The target is the hydrogenase maturation factor HypA from an Armatimonadota bacterium.

Target sequence: MHESGPAMQLLNYVLAEAKERGASRVVAIRLNLGAGTGLSPESLDLHFQHVAEGTIAEGARLDTQEVPLVYKCAECGQTTESEDRLVYCPECGQAKLAVQSGEDLQVEAVEFA

Starting minibinder: QNALIRYEEDKLIIRFDGKEYTFKRENILWKVKNGLARLYYKGKLVFIFDVKNGRLAILVYEPEDQ

Modelled complex:
Amino acid sequence: MHESGPAMQLLNYVLAEAKERGASRVVAIRLNLGAGTGLSPESLDLHFQHVAEGTIAEGARLDTQEVPLVYKCAECGQTTESEDRLVYCPECGQAKLAVQSGEDLQVEAVEFA
Amino acid sequence: QNALIRYEEDKLIIRFDGKEYTFKRENILWKVKNGLARLYYKGKLVFIFDVKNGRLAILVYEPEDQ
């Protein structure tokens, strides 16, 4: 398990939000999971439940939507969606892809109690 | 079969199997999965390319507005 990975980042984020609000528990987390993390929703949930043990986020439900990596090619300008990290633009063949989105996870909402 | 891909500012042009296909670039979307680049035109899958080994291609759906 990668200790500085997406599950730990998610935990730290929701705990900080809970502290700011004075919340007693984290009930549910709605998030977009980028293909760039290399995680499935099931894998993220497994890792999250492990790191959340003993915190106010223990047992929180993860409502996860997968989103692709989105690239824009700096050479030809074409946009590409991908489930995997890419080096080469499929249109022009140049190694000039810039990630536009989908590299990390993004929290959309947190339900507190 | 091999395909030749070229592009202009507003067009993608593919030469494949003795024919030339032209797509307005605003109407295309590339999706890559498992080493295969899928080209969609107006929501329909028209070509699959093997990005690992050059421009080997399969025509999936003949575009109607050629």
């Amino acid at each position: 398990m990668h200790e500085s990975g997406p599950a730990m980042q998610l935990l730290n984020y929701v705990l900080a939000e809970a502290k700011e609000r004075g919340a007693s528990r984290v009930v549910a987390i709605r998030l977009n999971l980028g293909a760039g993390t290399g995680l499935s929703p099931e894998s993220l949930d497994l890792h999250f439940q492990h790191v959340a043990e003993g915190t106010i986020a223990e047992g929180a439900r993860l409502d996860t939507q997968e989103v692709p990596l989105v690239y824009k090619c700096a050479e030809c300008g074409q946009t590409t969606e991908s489930e995997d990290r890419l080096v080469y633009c499929p249109e022009c063949g140049q190694a000039k892809l810039a990630v536009q989105s989908g590299e990390d996870l993004q929290v959309e909402a947190v339900e507190f109690a | 079969q091999n395909a030749l891909i070229r592009y202009e500012e507003d067009k993608l042009i593919i030469r494949f199997d003795g024919k030339e296909y032209t797509f307005k670039r605003e109407n295309i979307l590339w999706k890559v999965k498992n080493g295969l680049a899928r080209l969609y035109y107006k929501g329909k899958l028209v070509f699959i390319f093997d990005v690992k080994n050059g421009r080997l291609a399969i025509l999936v759906y003949e575009p109607e507005d050629q």

All structures and binding effects described here are computed predictions, and none has been measured in an experiment.

Round 1 tests R55A, under which the interface is predicted to become weaker. The substitution cuts a long, positively charged arginine in a binder loop down to a methyl group. Neither the starting design nor the variant has a reliable position on the target, so there are no contacts to compare. The starting design stays the running best.

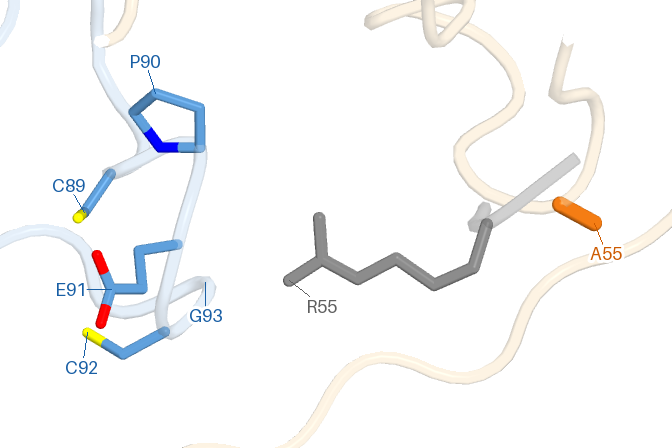
R55A near target residues Cys89 to Gly93, with the old side chain in gray, the new one in orange and the target's residues in blue. Here and below, any dashes link polar atoms that lie close in one sampled model; the discussion ignores those that don't recur across predictions.

In round 2, with R55N, the binder is expected to bind less tightly. Asparagine keeps this loop position polar but gives up arginine's charge and reach. The binder's placement is again uncertain, and Arg55 is kept.

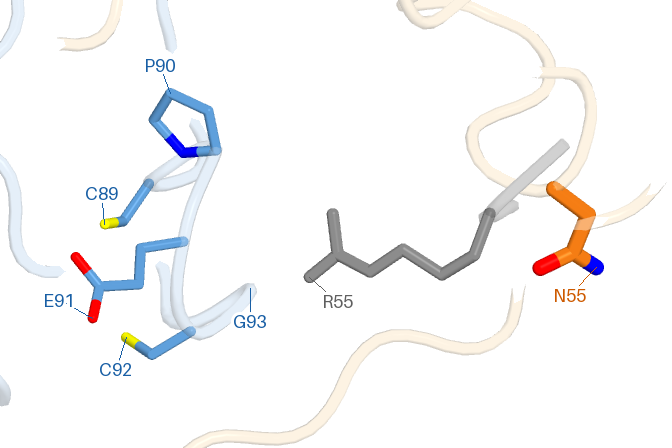
R55N with target residues Cys89 to Gly93.

Round 3 makes R25K in another binder loop, and predicted binding worsens. Lysine preserves the positive charge but replaces a flat guanidinium group with an amine, which has fewer ways to donate hydrogen bonds. Without a dependable model of either complex, we cannot say whether that difference is responsible.

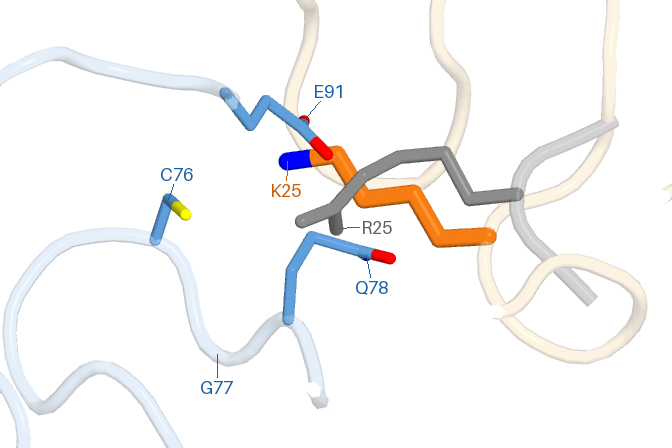
R25K with target residues Cys76, Gly77, Gln78 and Glu91.

If W30Y is made, as in round 4, the binder is predicted to bind worse. The binder's Trp30 lies in its fourth strand, and tyrosine offers a smaller aromatic surface tipped with a hydroxyl. The variant finds no clear site on the target and is set aside.

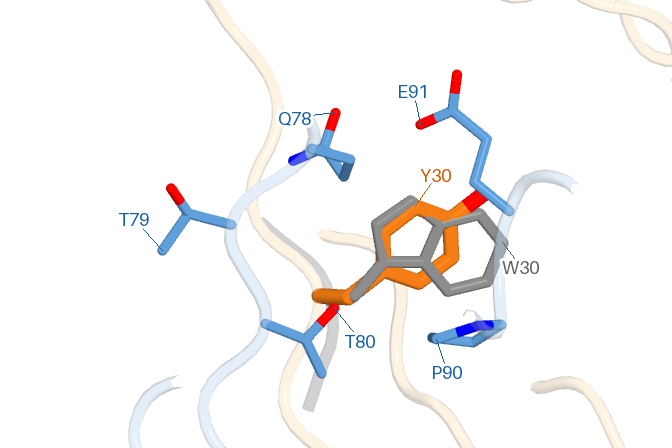
W30Y with target residues Gln78, Thr79, Thr80, Pro90 and Glu91.

Once K31E is introduced in round 5, the design becomes a weaker binder in the model. This reverses a charge at the next position along the same strand. How either version sits on the target is unresolved, so the loss cannot be traced to a particular partner.

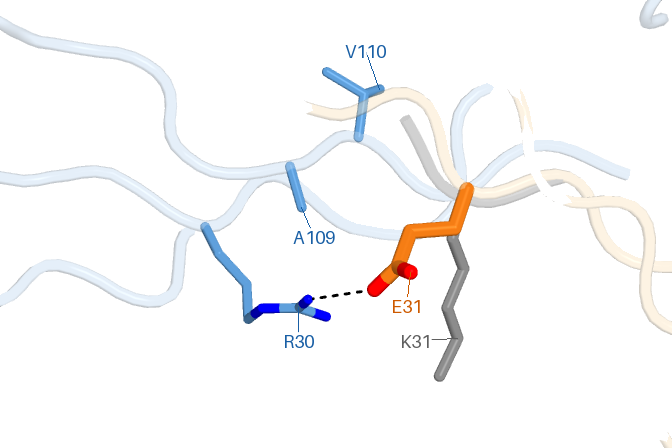
K31E with target residues Arg30, Ala109 and Val110, the old binder overlaid on the new pose.

Introducing R25L in round 6 lowers the predicted affinity. Leucine puts a branched hydrocarbon in the loop, with no charge and no side-chain hydrogen bonding. There are still no trustworthy contacts to explain the result, and the binder keeps Arg25.

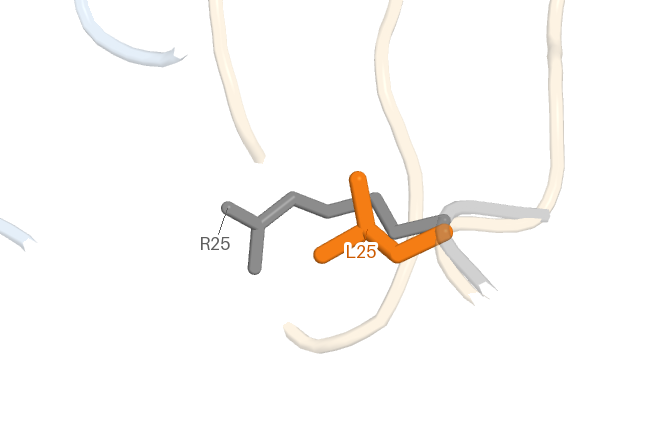
R25L, with the old binder overlaid on the new pose and no target residue near enough to draw.

Under K33E, in round 7, the modelled interface becomes weaker. This is another reversal from positive to negative in the binder's fourth strand. Charge may matter here, but the docking is too uncertain to show it, and Lys33 stays.

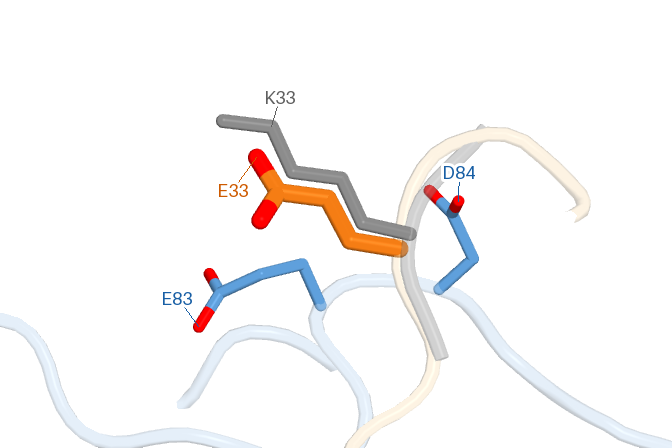
K33E with target residues Glu83 and Asp84.

With W30R in round 8, the binder is expected to hold the target less tightly. A broad, rigid ring system gives way to a flexible, charged side chain. The variant has no settled binding position and is dropped.

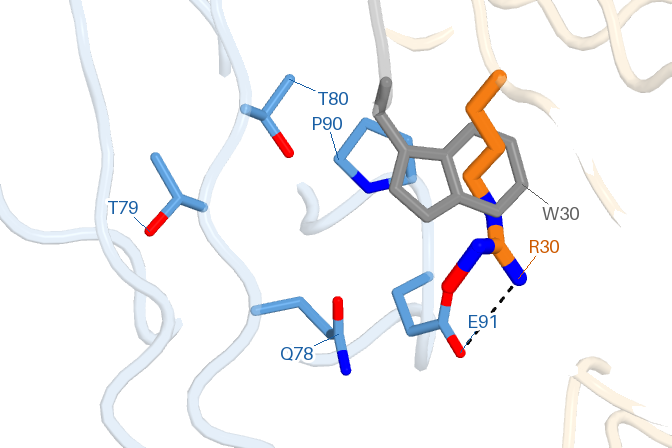
W30R with target residues Gln78, Thr79, Thr80, Pro90 and Glu91.

Round 9 tries W30S, and the computed verdict on binding is again worse. Serine removes nearly all the bulk of the side chain. Aromatic, charged and small polar replacements have now each fallen short, which suggests that tryptophan's size and shape are useful, although these rounds reveal no reliable partner for it.

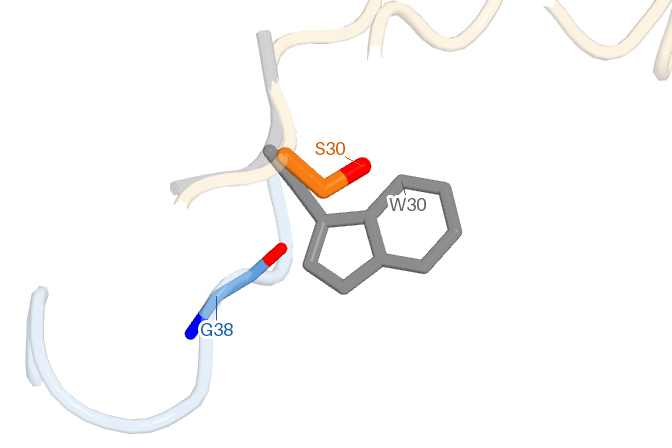
W30S with target residue Gly38, the old binder overlaid on the new pose.

If R25E is made, in round 10, the binder is predicted to bind the target less well. Glutamate reverses the charge at this loop position, and the complex remains poorly defined. The starting design is still the running best.

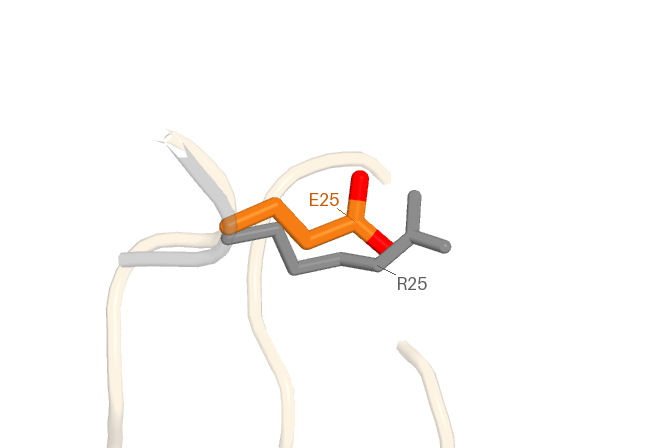
R25E, with the old binder overlaid on the new pose and no target residue within drawing range.

Once V51Q is introduced in round 11, the design becomes a much tighter binder by prediction. A short, hydrophobic valine in a binder loop is replaced by a longer side chain whose amide can both donate and accept hydrogen bonds. The binder, previously without a convincing placement, now has one, yet Gln51 only grazes the target's Pro90. So light a touch does not explain so large a gain. Glutamine may suit a partly exposed loop better, or may help that loop adopt a shape that fits the target. The V51Q design becomes the running best.

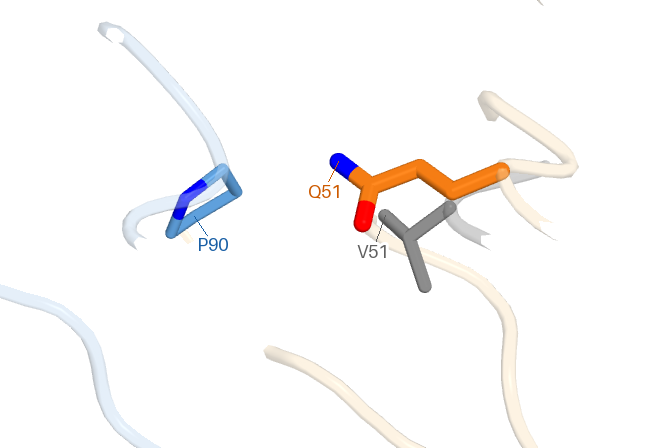
V51Q with target residue Pro90.

Introducing I5K into that design in round 12 raises its predicted affinity. In the binder's first strand, Ile5 only brushes the target's Pro90 and Glu91. Lys5 forms a hydrogen bond to the backbone of Pro90 and rests against Glu91. Lysine plausibly suits this spot because its long chain can lie along a neighbour while its amine reaches a backbone carbonyl, and its charge complements the acidic surroundings.

Other contacts shift too. The binder's Gln51 gains a hydrogen bond to the backbone of the target's Tyr88, while the binder's Lys31 stops packing against the target's Glu81. The benefit may therefore come partly from this wider adjustment. The design carrying both V51Q and I5K is the new running best.

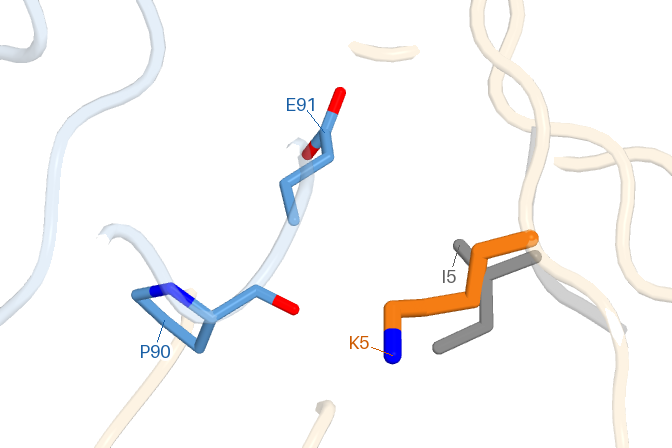
I5K with target residues Pro90 and Glu91.

Round 13 applies K31E to the running best, and the interface is predicted to become far weaker. The binder's Lys31 has only a glancing contact with the target's Glu81, yet with glutamate in its place the binder can no longer be placed reliably. A likely reason is repulsion, since the substitution puts a negative charge beside an acidic stretch of the target. This agrees in direction with round 5, and suggests that a residue's charge can matter even when it makes little direct contact. Lys31 is retained.

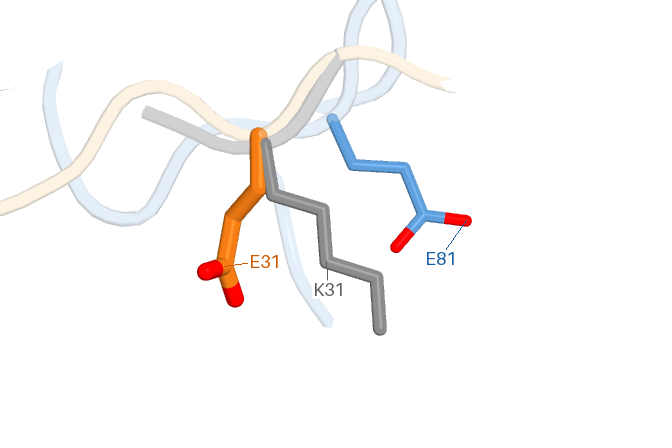
K31E with target residue Glu81, the variant overlaid on the earlier design's pose.

With R25F in round 14, the binder is expected to bind far less tightly. In the running best, Arg25 makes a hydrogen bond to the backbone of the target's Cys76 and a salt bridge with its Glu91, linking two target loops. A phenylalanine side chain can do neither, and the variant has no well-defined position on the target. Losing those polar links is the probable cause, and the substitution is discarded.

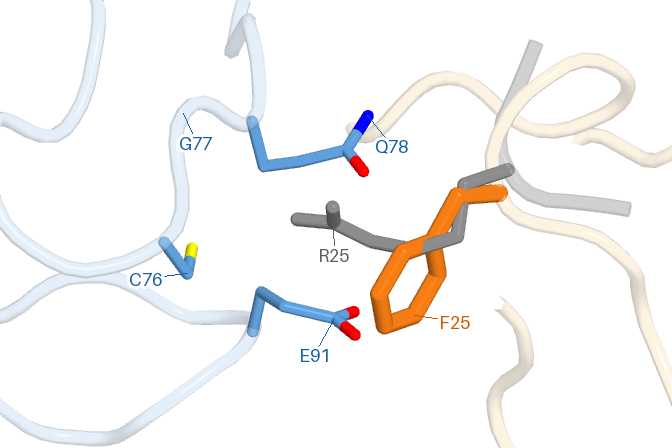
R25F with target residues Cys76, Gly77, Gln78 and Glu91.

Round 15 makes V32I, and predicted binding worsens sharply. Val32, in the binder's fourth strand, forms backbone-to-backbone hydrogen bonds with the target's Glu81 and Glu83, while its side chain nestles against Ser82 and Leu86. Ile32, larger by one carbon, keeps all of this and also packs against the target's Thr80 and Pro90. Elsewhere, however, the binder's Gln51 loses its hydrogen bond to the backbone of Tyr88.

One reading is that valine already fills the space, and that the extra bulk nudges the partners out of their best alignment. Touching more of the target does not guarantee a better fit. Val32 stays.

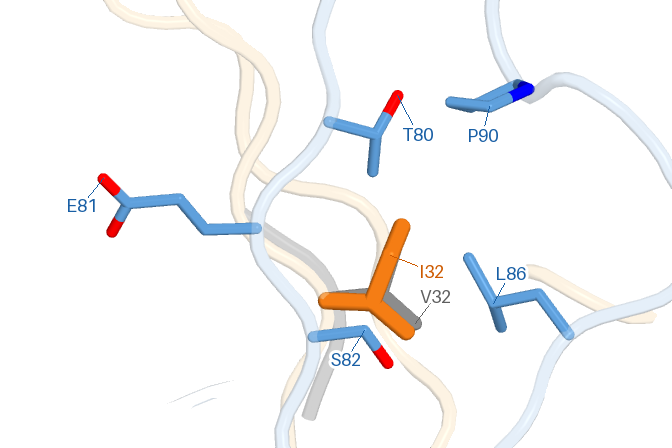
V32I with target residues Thr80, Glu81, Ser82, Leu86 and Pro90.

If R25Y is made, in round 16, the binder is predicted to bind much worse. Tyrosine has a hydroxyl that can donate a hydrogen bond, but it has no positive charge to pair with the target's Glu91. Arg25's links to Cys76 and Glu91 give way to a complex with no dependable arrangement. Lysine, leucine, glutamate and phenylalanine also fall short here, so the position seems to need arginine's combination of charge, reach and hydrogen-bonding geometry. The evidence that charge alone is insufficient is less firm, since lysine is tested only in the poorly placed starting design.

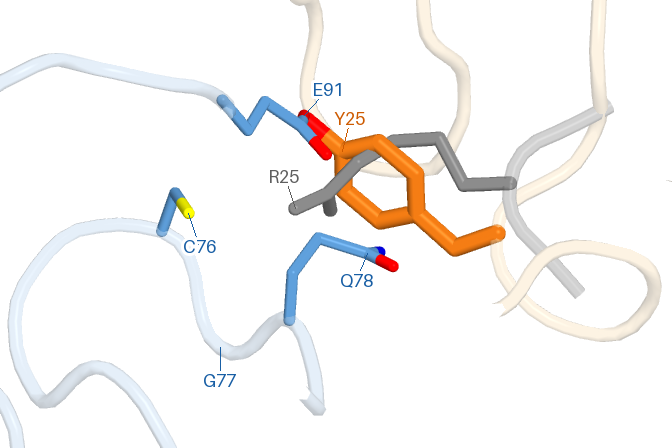
R25Y with target residues Cys76, Gly77, Gln78 and Glu91.

The best design overall is the one from round 12, carrying I5K and V51Q. It is predicted to bind far better than the starting design, and its interface is modelled with confidence.

Final sequence: QNALKRYEEDKLIIRFDGKEYTFKRENILWKVKNGLARLYYKGKLVFIFDQKNGRLAILVYEPEDQ

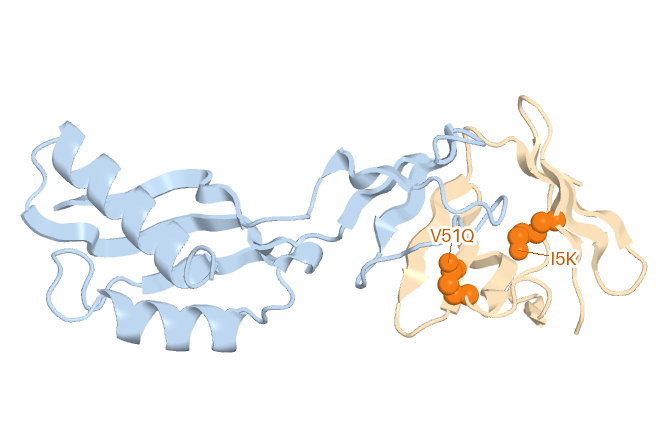
The whole final complex, with the target in pale blue, the binder in pale orange and the side chains changed by I5K and V51Q as orange spheres.

The predictions favor a binder that lays a strand along the target's strand from Gly77 to Ser82 and reaches into the neighbouring acidic loops. Binder positions 30 and 32 carry the backbone pairing, Trp30 with the target's Glu81 and Val32 with Glu81 and Glu83. Position 30 appears to want tryptophan, which spreads over the target's Gln78, Thr80, Pro90 and Glu91 and also hydrogen-bonds to Glu91. Position 32 favors compact valine against Ser82 and Leu86. Further packing, untested by substitution, comes from the binder's Tyr7 on Cys76 and Cys92, Leu12 on Glu91, Ile28 on Gln78 and Leu29 on Glu81.

Around this strand, the predictions favor long polar side chains that reach the target's backbone: arginine at binder position 25 for Cys76, with a salt bridge to Glu91, lysine at 5 for Pro90, and glutamine at 51 for Tyr88. They also favor keeping the binder's Lys31 near Glu81, Lys33 against Glu83, and Arg55, whose role the contacts leave unexplained. They argue against acidic residues at binder positions 25, 31 and 33, hydrophobic or aromatic replacements for Arg25, giving up the large ring of Trp30, and extra bulk at position 32.